The binder covers a patch of an EthD family reductase from a Thermoproteota archaeon, where helices carrying polar and charged side chains border hydrophobic residues from a strand and a loop. All structures and binding outcomes here come from computation, not measurement.

Target: MYKIFVIYPKPSNVQSFDEHYEKVHIELVKRLPKLKKLRINKIIGTPTGEAEYYLIAELLFDSKQDLETALNSKEMKEAARDAMKISEGKMKVFFAEEYEKV

Starting binder: NAVESFTGAVMLQAILLFESEGIDLESVKVEQERRGGRLVFRVRFRIEGEPEPRELSFSVPADAASEQEMLRRINEELKRAVEEFLRQ

Folding the sequences together gives this model.
Amino acid sequence: MYKIFVIYPKPSNVQSFDEHYEKVHIELVKRLPKLKKLRINKIIGTPTGEAEYYLIAELLFDSKQDLETALNSKEMKEAARDAMKISEGKMKVFFAEEYEKV
Amino acid sequence: NAVESFTGAVMLQAILLFESEGIDLESVKVEQERRGGRLVFRVRFRIEGEPEPRELSFSVPADAASEQEMLRRINEELKRAVEEFLRQ
């Protein structure tokens, strides 16, 4: 599977971020074409002090072509603009191919 | 022979780099073309309230040994092109 990681640093106002993410941002992401799954990971801590990041989203796609289709969509433009707004320009984005070893 | 498409990655990064410039998101289009040993990208967009569309372009060598290196080249050159555009 292919995925987009969207990594959010701790927001200036956690309550405001959580409310907007849950009520607005997730709905924008759900509109993405070819999105297989959305995983939302709230960081609960780190063994080395303060967690630098607050939330990690994983957007999963069945193929590289499906990822490319989503990236070129208007829905992606809208979701990305909203993510930039609520992250105060500080989110990080990564493209990855998932590798699993059992 | 087959040329892998990077237009989606370019589109996402361009939108992120333009963050508060009043860009009409529906207008953003990215084209990719191979010219010899280079990939050429054209990013067209409209700024709200401006009558004429804008364009920026850049190219990178197409001979990267990996997709990760190709994306690094693309991201670096796109950032430079956007920064030059915003300075005007």
């Amino acid at each position: 599977m292919y995925k987009i990681f969207v990594i959010y640093p701790k927001p200036s106002n956690v309550q405001s971020f959580d409310e907007h993410y849950e009520k607005v941002h997730i709905e924008l992401v759900k509109r993405l074409p070819k999105l297989k799954k959305l995983r939302i990971n709230k960081i609960i801590g780190t063994p080395t002090g303060e967690a630098e990041y607050y939330l990690i989203a994983e957007l999963l796609f069945d193929s590289k072509q499906d990822l490319e289709t989503a990236l070129n969509s208007k829905e992606m433009k809208e979701a990305a603009r909203d993510a930039m707004k609520i992250s105060e320009g500080k989110m990080k984005v990564f493209f990855a191919e998932e590798y699993e070893k059992v | 022979n087959a040329v892998e498409s990077f237009t989606g990655a370019v589109m996402l990064q361009a939108i992120l780099l333009f963050e508060s410039e009043g860009i009409d998101l529906e207008s953003v289009k990215v084209e990719q073309e191979r010219r010899g040993g280079r990939l050429v990208f054209r990013v067209r967009f409209r700024i709200e309230g401006e009558p004429e569309p804008r364009e920026l372009s850049f190219s990178v060598p197409a001979d990267a040994a990996s997709e990760q290196e190709m994306l690094r080249r693309i991201n670096e050159e796109l950032k430079r092109a956007v920064e030059e555009f915003l300075r005007q």

Each mutant is built on the reference, the best design so far, and compared with it. Residues belong to the binder unless marked as the target's.

Problem: What does S5Q/T7S do at the start of the first helix?

Solution: Predicted affinity falls steeply, and the mutant cannot be placed reliably. S5 only grazed target E68, while T7 hydrogen-bonded to target N72. Serine keeps the hydroxyl, so these contacts leave the drop unexplained.

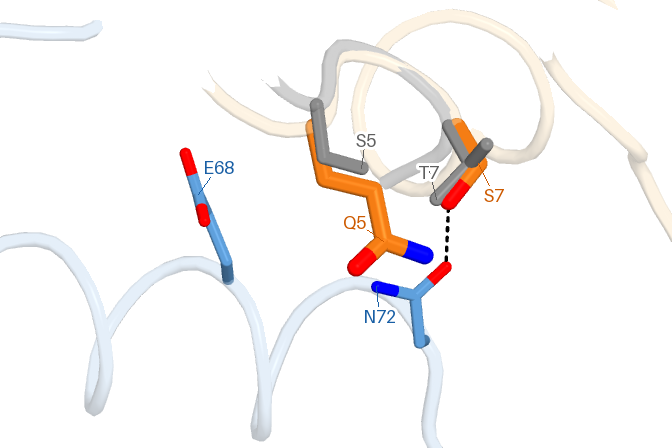
S5Q/T7S near target E68 and N72, with old side chains gray, new ones orange and target residues blue. In every panel, a dashed line is a polar contact in that particular model; only those that persist from model to model count as bonds in the text.

Problem: How does S5E/I15V fare?

Solution: It scores below the reference. V15 still meets target K77, but M11 no longer does. E5 also brings a negative charge beside target E68, so looser packing or repulsion could be responsible.

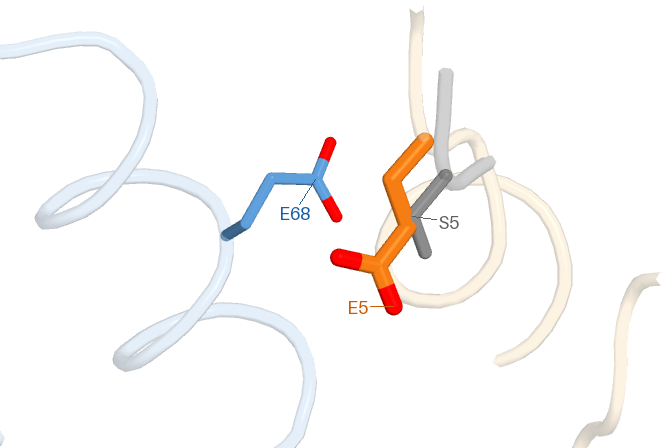
S5E beside target E68.

Problem: What follows from E4Q/L12R/I23V?

Solution: Predicted affinity is far lower, with no dependable pose. E4 formed a salt bridge with target K64, which glutamine cannot. L12 lay against target L71 and F95, probably a poor home for charged arginine.

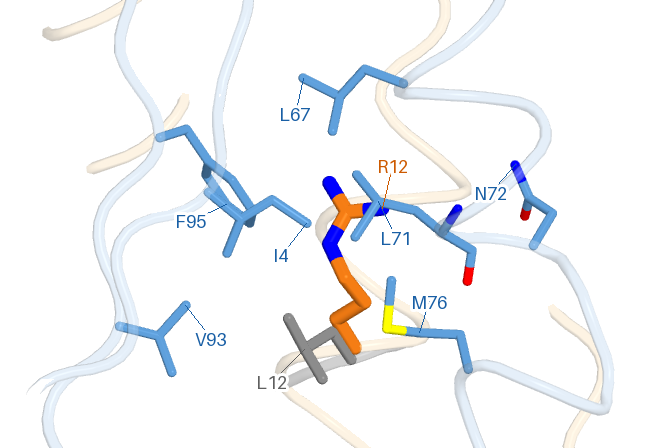
L12R, overlaid on the reference pose, near target L71 and F95.

Problem: How does the first helix take A9L/L16E?

Solution: The mutant is predicted to bind much worse, and its position is uncertain. A9 rested on target F95, and L16 on target M84 and M91. Leucine may crowd the first spot, and burying glutamate in the second is likely costly.

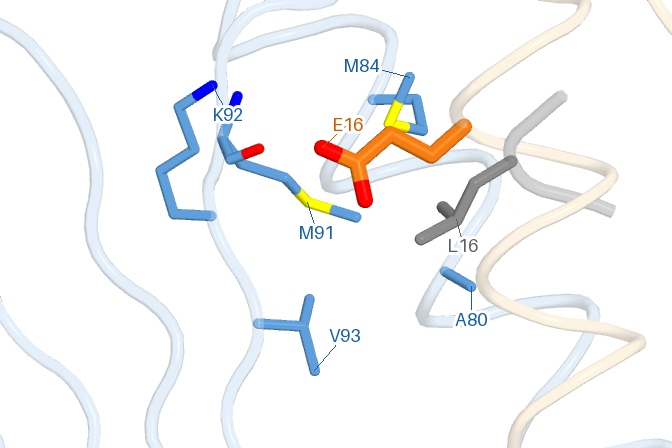
L16E near target M84, M91 and V93.

Problem: What happens with L16V/E19S/L71A?

Solution: It scores far below the reference, without a trustworthy pose. L16 and E19 both covered target M84, and the binder's L71 brushed target F95. Shortening all three plausibly leaves too little surface in contact.

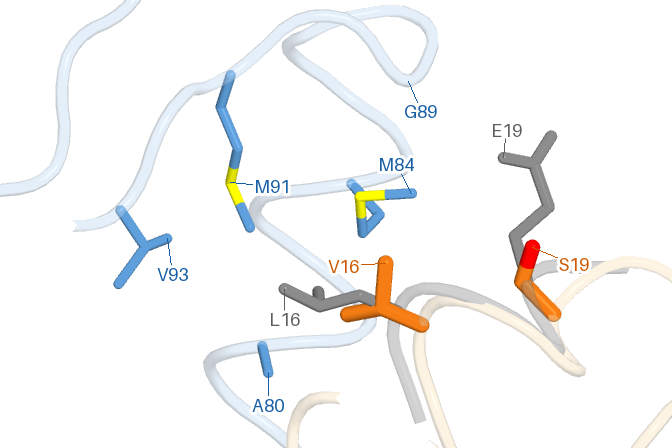
L16V/E19S, overlaid on the reference pose, near target M84 and M91.

Problem: Where does E4W/M11N/L12Y lead?

Solution: Predicted affinity falls. N11 gains a hydrogen bond to target N72, but W4 cannot form the salt bridge with target K64. Y12 contacts target V93 instead of F95, and A9, L16 and E19 each lose a packing partner, suggesting that the ring displaces the helix.

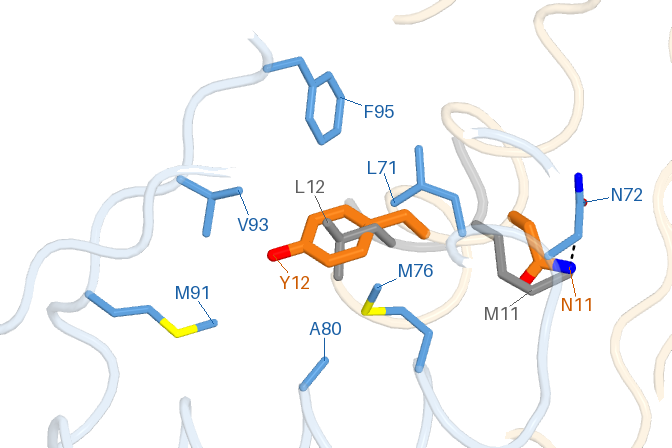
M11N/L12Y among target L71, N72, V93 and F95.

Problem: What is the effect of L16F/E19Q/L71M?

Solution: Predicted affinity is about unchanged. F16 extends to target V93, M71 settles on target F95, and Q19 stays on target M84. However, L12 leaves target L71, and L25 loses its backbone hydrogen bond to target K77. Gains and losses may cancel.

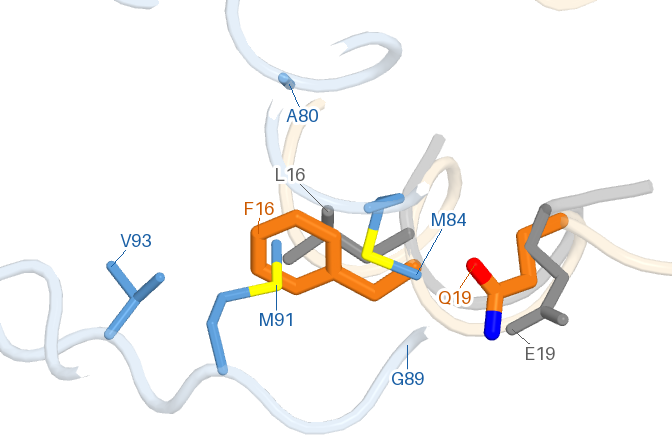
L16F/E19Q near target M84, M91 and V93.

Problem: And if the pairing is L16F/L25E?

Solution: This mutant is predicted to bind worse. F16 again reaches target V93 while L12 leaves target L71. In the loop, E25 touches target R81 without a salt bridge and lacks the backbone bond to target K77. The previous mutant tolerated F16, which casts suspicion on L25E without proving it responsible.

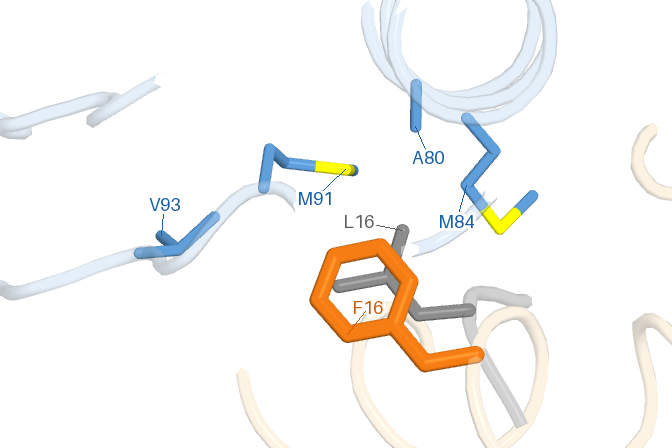
L16F near target M84, M91 and V93.

Problem: What does L12I/E67I do across the two helices?

Solution: Predicted affinity falls sharply, and no convincing pose emerges. I67 cannot keep E67's salt bridge with target K64. Isoleucine branches closer to the backbone than leucine, so I12 may also fit poorly against target L71 and F95.

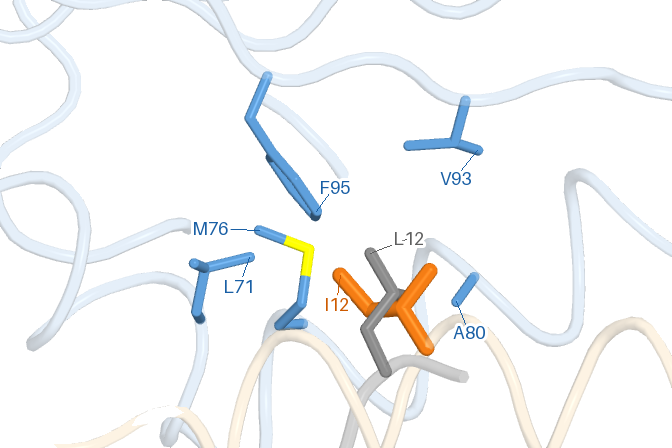
L12I near target L71 and F95.

Problem: How do the neighboring changes I15V/L16V fare?

Solution: They score below the reference, and the binder's placement is doubtful. I15 leaned on target K77, and L16 on target M84 and M91. Each valine is a carbon shorter and may reach these partners less well.

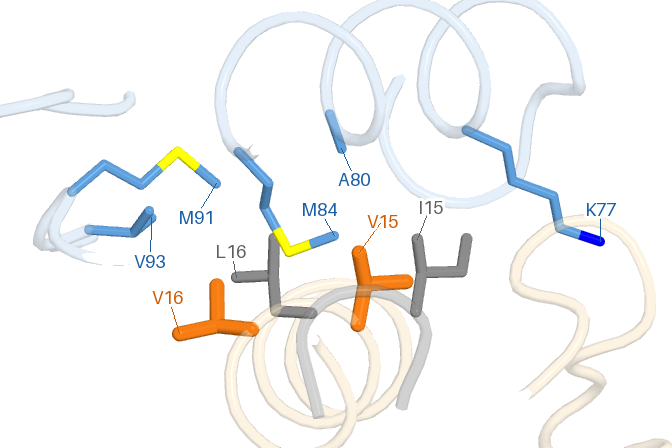
I15V/L16V near target K77, M84 and M91.

Problem: What comes of F6H/E19D/I23L?

Solution: Predicted affinity holds roughly steady. H6, like F6, only skims target E68, and D19 keeps contact with target M84. A new backbone hydrogen bond from L23 to target R81 may offset L16's lost contact with target M91.

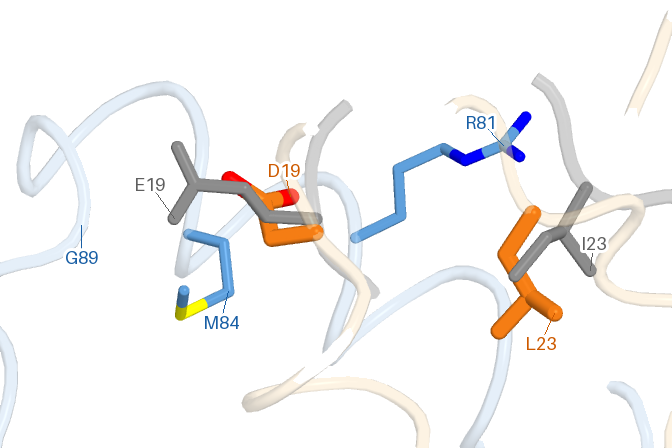
E19D/I23L near target R81 and M84.

Problem: How does M11N/D24S/S27E compare?

Solution: Predicted affinity rises greatly, making this the new reference. N11 trades packing on target K77 for a hydrogen bond to target N72. S24 hydrogen-bonds to target R81, unlike D24, and that arginine gains salt bridges from E19 and E48. L25 loses its hold on target K77 and R81, E26 escapes the like charge of target E78, and E27 makes no steady contact.

The polar network around target R81 is a plausible cause, though no change is isolated. M11N also appeared in an earlier mutant that scored lower.

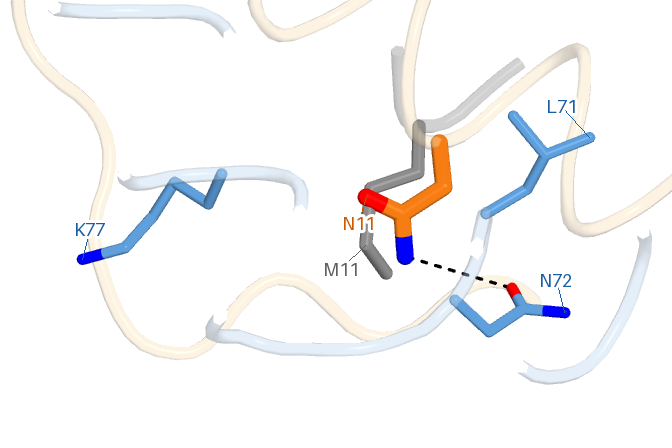
M11N near target L71, N72 and K77.

Problem: What does V28I/E55T do in the binder's strands?

Solution: It scores above the reference and replaces it. I28 just reaches target K77, T55 has no steady target contact, and N11 switches its hydrogen bond from target N72 to the backbone of target L71. These small shifts do not clearly explain the gain.

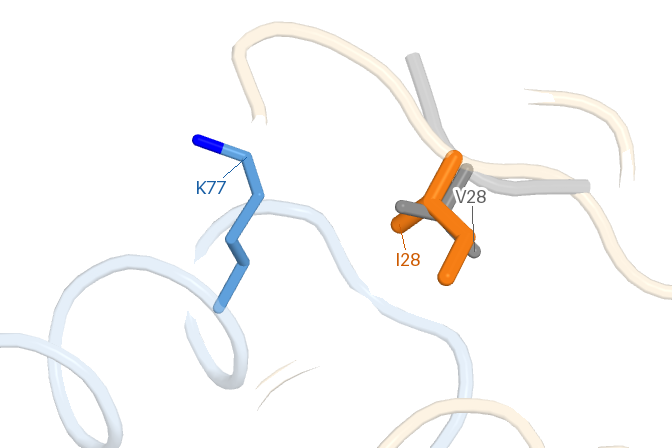
V28I beside target K77.

Problem: How does the first helix respond to A9R/I15A/S20R?

Solution: Predicted affinity is much lower, despite added contacts. R9 forms a salt bridge with target E68 and lies on target L71 and F95, while R20 meets target M84. N11 exchanges its bond to the target backbone for bonds to target N72 and K77. Perhaps R9 is costly to bury, or A15 covers target K77 too thinly.

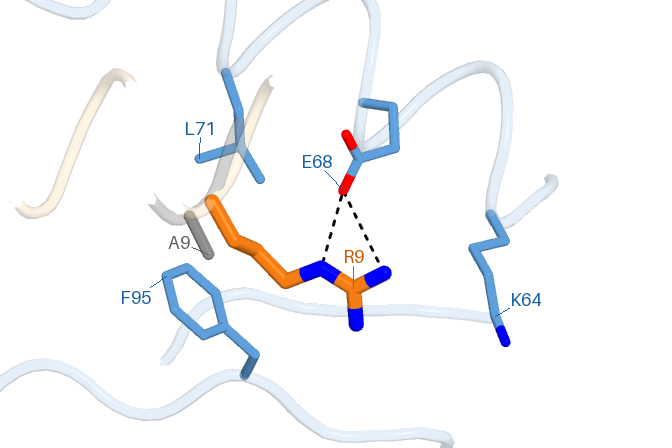
A9R among target K64, E68, L71 and F95.

Problem: What results from S20M/E67Q?

Solution: The mutant is predicted to bind worse. M20 contacts target M84 more fully than serine did, but Q67 offers target K64 only a hydrogen bond in place of a salt bridge. The lost charge is a likely cause.

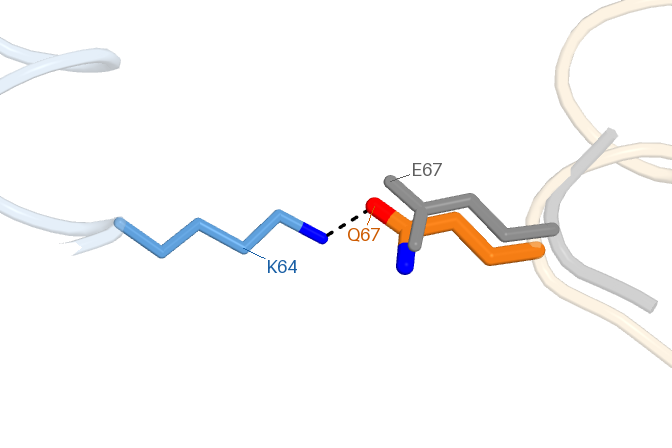
E67Q beside target K64.

Problem: Where does E4P/L16M/S20K land?

Solution: It scores about level with the reference. P4 gives up its salt bridge to target K64, and K20 grazes target M84 and G89. M16 adds contact with target V93, and the binder's L71 now rests on target F95, possibly compensating.

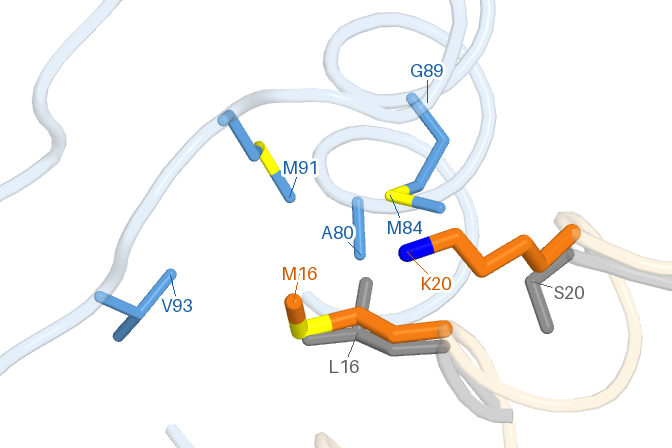
L16M/S20K near target M84, G89, M91 and V93.

Problem: What does A9L/L16V/L25Y bring?

Solution: Predicted affinity falls a long way. L9 stays on target F95 and Y25 spreads over target K77 and R81, but V16 misses target M91 and E48 loses its salt bridge with target R81. Every mutant carrying V16 scores lower, suggesting that valine is too short here, though it is never tested alone.

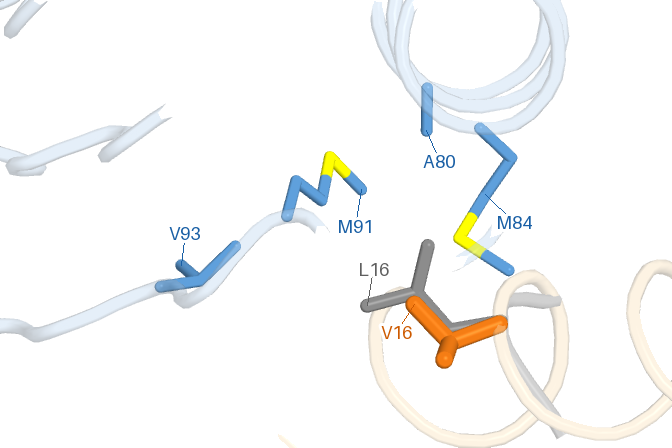
L16V near target M84 and M91.

Problem: What happens with L16M/V40H?

Solution: Predicted affinity stays about the same, so the reference stands. H40 has no steady target contact, and the G8 backbone gains a hydrogen bond to target N72. M16 keeps target M84 and M91 and adds V93, so flexible methionine seems an adequate substitute for leucine.

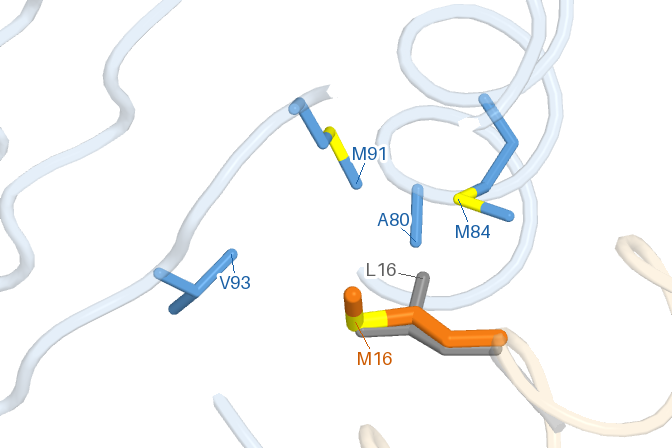
L16M near target M84, M91 and V93.

The best design carries M11N/D24S/S27E/V28I/E55T. It has a confidently modelled interface and is predicted to bind far better than the start.

Final binder: NAVESFTGAVNLQAILLFESEGISLEEIKVEQERRGGRLVFRVRFRIEGEPEPRTLSFSVPADAASEQEMLRRINEELKRAVEEFLRQ

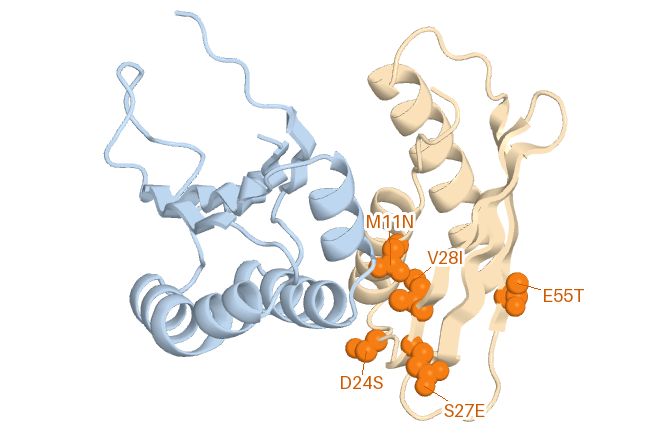
The final complex, with the target pale blue, the binder pale orange and changed side chains as orange spheres.

For this target, the predictions favor a helix with a closely fitted hydrophobic face: small A9 on target F95, L12 on target L71 and F95, I15 along target K77, and leucine or methionine at 16 on target M84 and M91. Phenylalanine at 16 is tolerated in one combination.

Around that face, they favor polar partners. T7 hydrogen-bonds to target N72, the G8 backbone to target E68, and N11 to the backbone of target L71. E19, S24 and E48 surround target R81, while E4 and E67 pair with target K64, with E4 appearing the more dispensable.

Because the changes came in groups, the warnings are inferences. The predictions argue against larger residues at 9, replacing leucine at 12, shrinking 15, valine or glutamate at 16, and removing the charge at 67.